Designing a small binder for the sheet of a polyketide cyclase

A glycine, the one residue without a side chain, ends a strand in the target, a polyketide cyclase from Nitrososphaerota. Beside it lie valine, methionine and isoleucine side chains, bordered by charged residues. The binder is a helical protein of 93 residues. Every structure and outcome here is a computed prediction, not a laboratory measurement.

Target sequence: MGQLVRVPKIILEKTIRAKREHVFGIVANYENFQNLLPQYFTSVRVRSVRENIAVVEEHLQVGSREFVMMTKHVTKYPETHEVFVIGGDAKGSHFVEQFESVPDGTKLTVNANIKLGGISKIVGVFAKKKIALEFGKIMDEFAKIAET

Starting binder sequence: NRLVDLIVDAVIRRLRDRISPRRLRRFRRRLRRMLERQLRGIRRPNRRDIRRISFDAYGLLLANGILDPDQVDVFDEDDDLETIVERAQREAE

Predicted complex (target, then binder):
């Protein structure tokens, strides 16, 4: 509990021109990530599933860096998708994806609290910008798929 | 294999108060077999090997019902499976 946390918060938003249920079925469907976007999700192995909770081993390419993670996915269809990094790279990171029906389709909001260990505040700010850019690219690709 | 023994002992120590002795002995055997398989032909596991072993040990805990998916962390931040394996490797050297 006494650990000082210097976690850059990233907030991304995108309006996707598709129904919320369809967008959720693309963006929160972790089992299919490797098939949909193999350039980003280079390996996905679902280790355990119980109801709306899954433990997943995944390899994610963010720019030139590969993150090898054990993650816990908690979904509430078709509204929210939470991801907790419980092991490996970026352990302790937390992502909340929120899906809201809007007149033009679905508003997807991603709140990311990323832990990169031992990183100074100055280095963390630069890493935040680069990570936000790369996550934006991934989100754009998901949006393209959902809109087709 | 001394590395296998060290890893098994460390993991079992964390589980001793959480499951029955009978279930613990059964899991100990399964964990040892998994580790022996994973380390076959590997003299000095690199970082990727350590990561893979730790993730497979996590998977074995889940498969044996010792860890439930909604139970986020049986191991605390300073003593997770990857750290346990890394420490065991250093001790074995």
């Amino acid at each position: 509990m006494g650990q000082l946390v210097r976690v850059p918060k990233i907030i991304l938003e995108k309006t996707i021109r598709a129904k919320r249920e369809h967008v959720f079925g693309i963006v929160a469907n972790y089992e299919n990530f490797q098939n949909l976007l193999p350039q980003y999700f280079t390996s996905v192995r679902v280790r355990s599933v119980r109801e709306n909770i899954a433990v997943v081993e995944e390899h994610l390419q963010v720019g030139s860096r590969e993150f090898v993670m054990m993650t816990k996915h908690v979904t509430k269809y078709p509204e929210t998708h939470e991801v907790f990094v419980i092991g490996g790279d970026a352990k302790g990171s937390h992502f909340v994806e929120q899906f809201e029906s809007v007149p033009d389709g679905t508003k997807l909001t991603v709140n990311a609290n990323i832990k990169l260990g031992g990183i100074s505040k100055i280095v963390g700010v630069f890493a935040k910008k680069k990570i936000a850019l790369e996550f934006g690219k991934i989100m754009d690709e998901f949006a393209k798929i959902a809109e087709t | 294999n001394r590395l296998v023994d060290l890893i098994v002992d460390a993991v079992i120590r964390r589980l001793r108060d959480r499951i029955s002795p009978r279930r613990l002995r059964r899991f100990r055997r399964r964990l040892r077999r998994m580790l022996e398989r994973q380390l076959r032909g590997i003299r000095r596991p690199n970082r990727r090997d350590i990561r893979r072993i730790s993730f497979d040990a996590y998977g074995l805990l889940l498969a044996n019902g010792i860890l439930d998916p909604d139970q986020v962390d049986v191991f605390d931040e300073d003593d997770d499976l990857e750290t346990i394996v890394e420490r065991a490797q250093r001790e074995a050297e």

The binder's third helix carries much of the starting interface. Each candidate makes replacements in the best design so far and is compared with it.

With F55L, predicted affinity falls sharply. Binder F55, on the third helix, lies against target E57, V68, M69, M70, G87 and G88, and the leucine candidate finds no reliable pose. The glycines leave backbone exposed, which a flat ring probably covers better than a smaller, branched side chain.

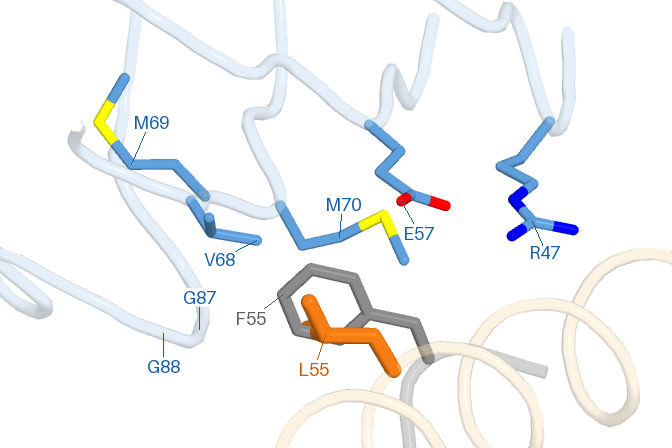
F55L near target V68, M70 and G87, with the old side chain gray, the new one orange and target residues blue. In every panel, a dashed line is a polar contact in that particular model; a bond that most other predictions lack is treated as absent in the text.

If R51A/E82K is introduced, binding is expected to be greatly impaired. Binder R51 had touched target V68 and G88 and formed a salt bridge with D89, while E82, on the fifth helix, grazed G88. No dependable pose remains, and the two replacements cannot be judged separately.

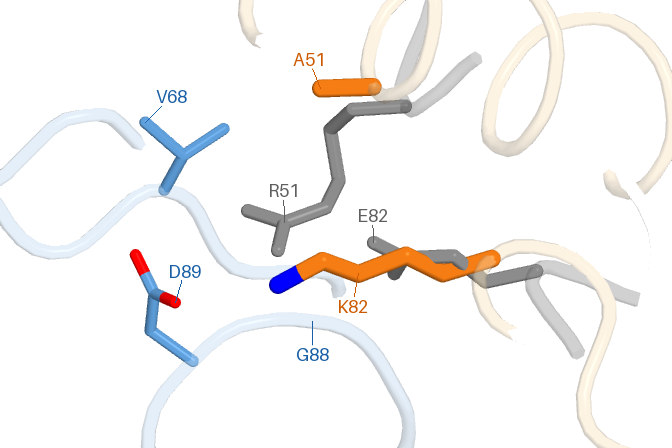
R51A/E82K near target V68, G88 and D89.

The G59K/L62V variant is predicted to bind much less tightly, again without a credible pose. On the third helix, binder G59 sits just within reach of target R47, and L62 rests on target S48 and V55. Lysine may bring bulk and positive charge too near the arginine, while valine shortens the reach of position 62.

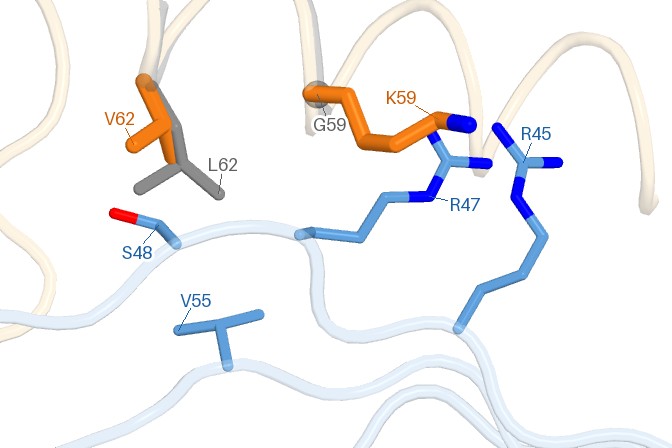
G59K/L62V laid onto the earlier pose, near target R47, S48 and V55.

With D76V, modelled affinity rises. On the fourth helix, aspartate only brushed target K91, whereas valine packs against both K91 and I86. Binder Y58 also gains contact with target M70, and binder D73 pairs with target K72. A nonpolar side chain seems to suit the isoleucine and the lysine's hydrocarbon stem. D76V is carried forward.

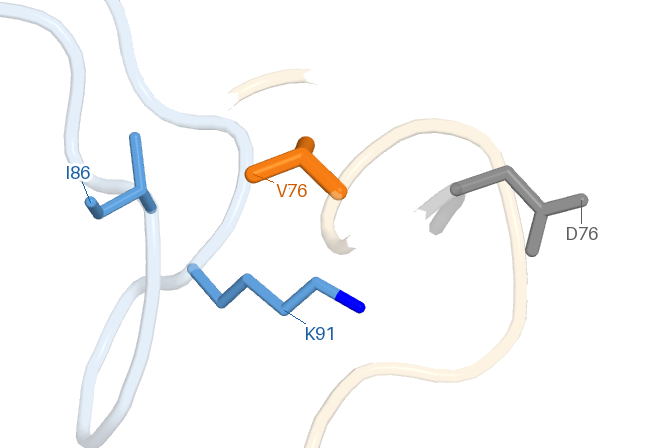
D76V near target I86 and K91, with the old binder laid onto the new pose.

If D70S is introduced, the forecast is essentially no change. This binder loop residue skims target I53 and K72 as aspartate, and only I53 as serine. Such marginal contacts apparently contribute little, and D70 stays.

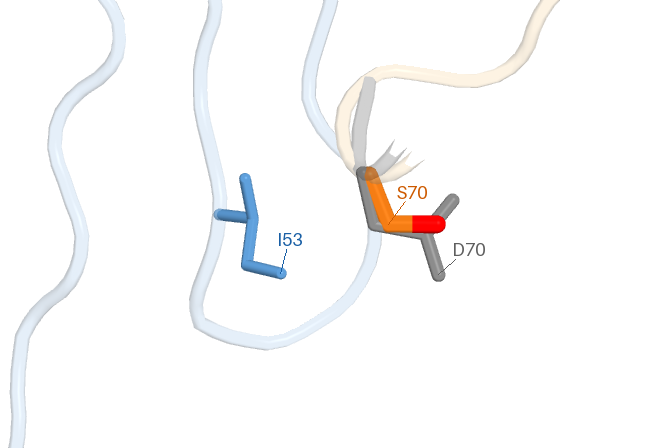
D70S beside target I53.

The R51I variant is predicted to bind more tightly. Isoleucine keeps the contact with target G88 but gives up the salt bridge to D89. Meanwhile, binder E82 gains a hydrogen bond to the G88 backbone and a salt bridge with target K91. A more compact residue may let the binder settle against this loop. R51I is kept.

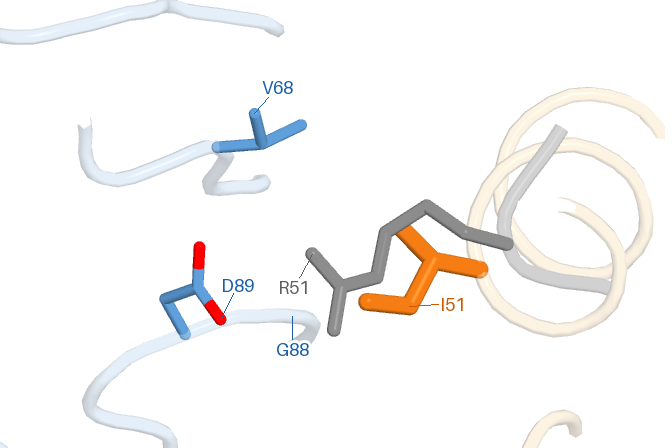
R51I near target V68, G88 and D89.

With V74E/D79N, computed affinity rises. Neither position, in the fourth helix and the following loop, touches the target consistently before or after, and binder D80 loses its packing against target K91. The contacts do not explain the gain. Both replacements are retained.

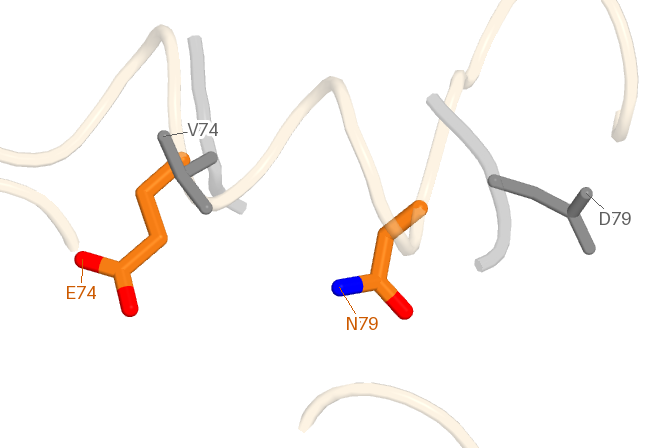
V74E/D79N, with no target residue close enough to draw.

If R52L/V85L is introduced, binding is expected to improve. Binder R52, on the third helix, had no lasting contact, but leucine reaches target V68. Position 85, on the fifth helix, makes no steady contact either way. Binder R48 lets go of target V68 and D89, and binder P69 of target I53. The new hydrophobic contact is a plausible cause, though it is not tested alone. The pair joins the best design so far.

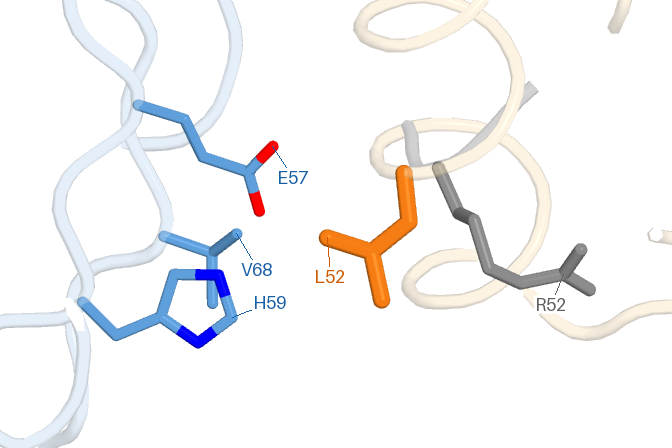
R52L near target E57, H59 and V68.

The I51R/V76D variant is predicted to bind less tightly. Arginine recovers its salt bridge with target D89, but binder R47 loses its own, and binder L52 and V72 leave target V68 and V55. Position 76 only grazes target I86 and K91 in either form. The loss agrees with the earlier gains at these two positions, so both reversals are discarded.

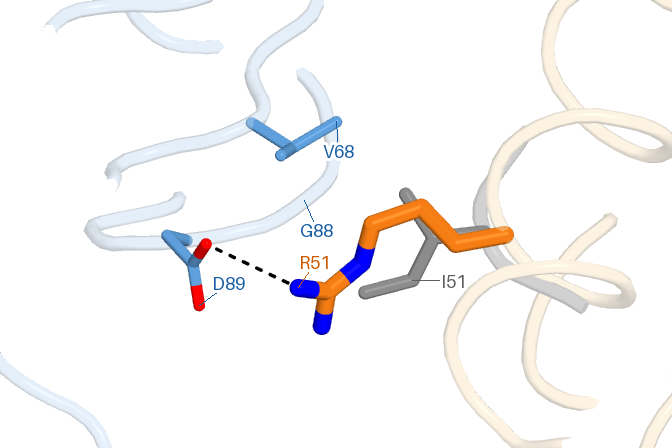
I51R near target V68, G88 and D89.

With L62V alone, predicted affinity falls steeply. Leucine covers target S48 and V55, whereas valine hardly reaches S48 and misses V55. New contacts from binder D70 and D73 do not compensate. Length appears to matter here, and this replacement could suffice to explain the G59K/L62V result.

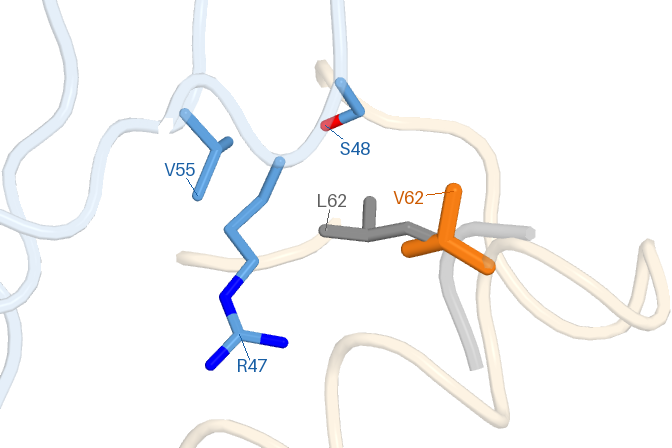
L62V near target R47, S48 and V55.

If V72A/D73T is introduced, the modelled verdict is impairment. On the fourth helix, alanine loses valine's packing on target V55 and I86. Threonine touches V55 but gives up aspartate's salt bridge with target K72. Binder L52 also leaves target V68. Lost hydrophobic cover is a likely cause, but neither replacement is isolated, and neither is kept.

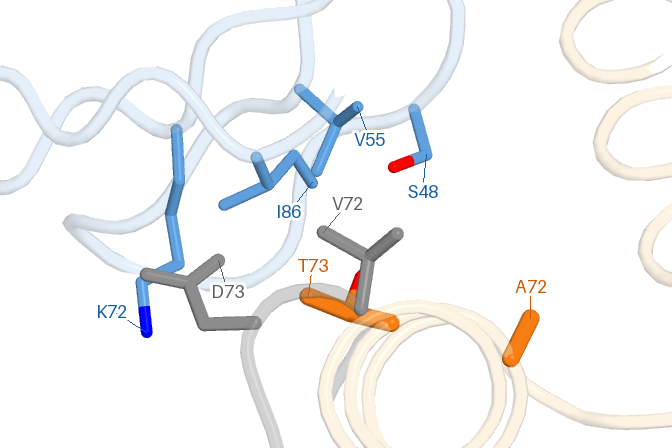
V72A/D73T near target V55, K72 and I86, with the old binder laid onto the new pose.

The F55Y/E82Q variant is predicted to bind far less tightly. Tyrosine keeps most of the ring's contacts and hydrogen bonds to the backbone of target V68, M70, G87 and G88, yet no longer packs on G88. Binder I51 and L52 lose their packing too. Position 82 just brushes G88 before and after.

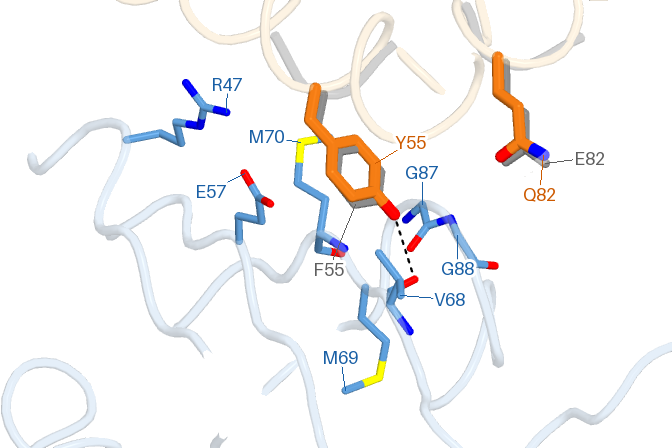
F55Y/E82Q near target V68, M70, G87 and G88.

With I51A, computed affinity stays about where it was. Alanine scarcely touches target G88, while binder R48 gains contact with target V68 and binder E82 bonds to the G88 backbone. Isoleucine's benefit may therefore lie mainly in removing arginine. This also casts suspicion on E82K in the earlier pair, although the background differs. I51 stays.

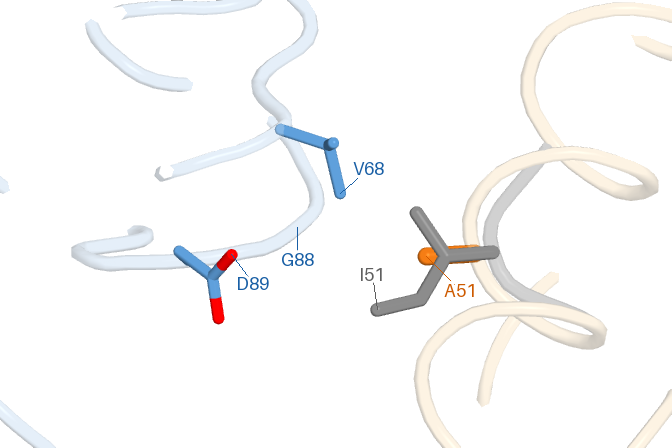
I51A near target V68, G88 and D89.

If F55Y is introduced alone, severe impairment is predicted. The same backbone hydrogen bonds appear, and packing on target G88 again disappears. The added hydroxyl is thus enough for a large loss without E82Q. It probably crowds a snug site, at a cost the hydrogen bonds cannot repay.

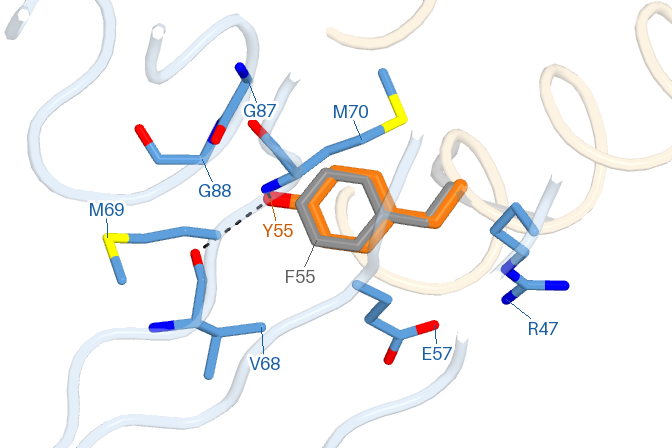
F55Y near target V68, M70, G87 and G88.

The D56I/E82H variant is expected to bind much more weakly. Binder D56, on the third helix, forms salt bridges with target R45 and R47 despite the like charge of target E57 nearby. Neither isoleucine nor histidine holds a steady contact. Leaving the arginines without their partner is the likeliest cause, though E82H may contribute.

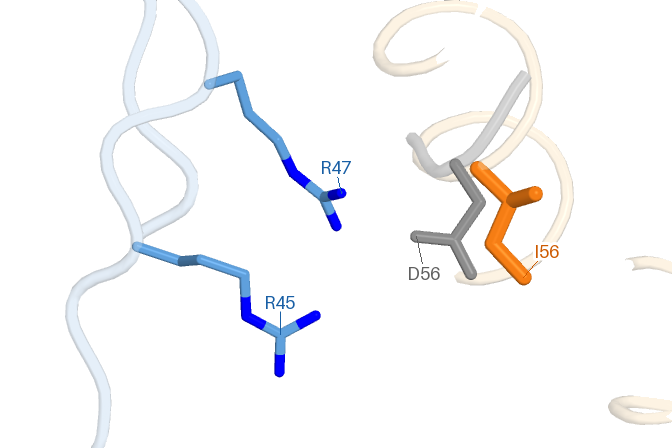
D56I near target R45 and R47.

With D73I, modelled affinity is about unchanged. Isoleucine trades the salt bridge with target K72 for packing on F84, while still touching K72, and binder D70 and V72 gain contacts with that lysine. The exchange appears even, which points toward V72A as the costlier half of V72A/D73T. D73 stays.

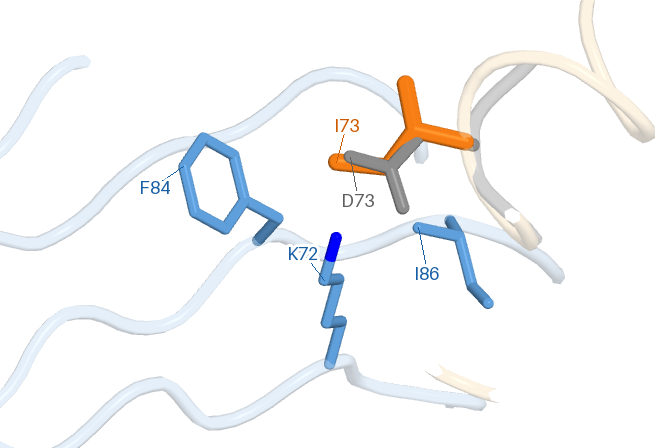
D73I near target K72, F84 and I86.

The best design overall carries R51I/R52L/V74E/D76V/D79N/V85L. It is predicted to bind far better than the starting design, with a confidently modelled interface.

Final binder sequence: NRLVDLIVDAVIRRLRDRISPRRLRRFRRRLRRMLERQLRGIRRPNRRDIILISFDAYGLLLANGILDPDQVDEFVEDNDLETILERAQREAE

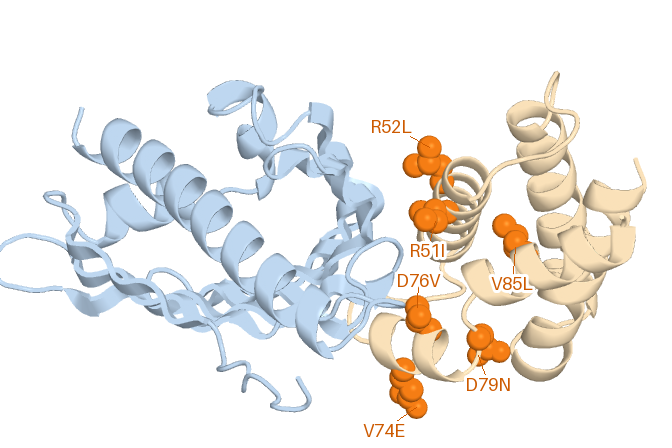
The final complex, with the target pale blue, the binder pale orange and side chains changed from the start as orange spheres.

For this target, the predictions most clearly favor phenylalanine at binder position 55, over target V68, M70, G87 and G88, and leucine at 62, reaching target S48 and V55. Leucine or tyrosine at 55 and valine at 62 are best avoided. They also favor valine over aspartate at 76 and an uncharged, compact residue over arginine at 51. Paired replacements lend weaker support to leucine at 52 against target V68, valine at 72 against target V55 and I86, and aspartate at 56 facing target R45 and R47.

Around this core, binder R47, R48, D68 and D80 pair with target D89, E66, R50 and K91, respectively, though none is tested by replacement. Positions 70 and 73 tolerate some change, while E82 is safer left alone, since every candidate that alters it fares much worse, always alongside another replacement. Overall, the predictions favor closely fitted nonpolar side chains at the center and complementary charges at the rim, and an extra hydrogen bond or salt bridge is no guarantee of a gain.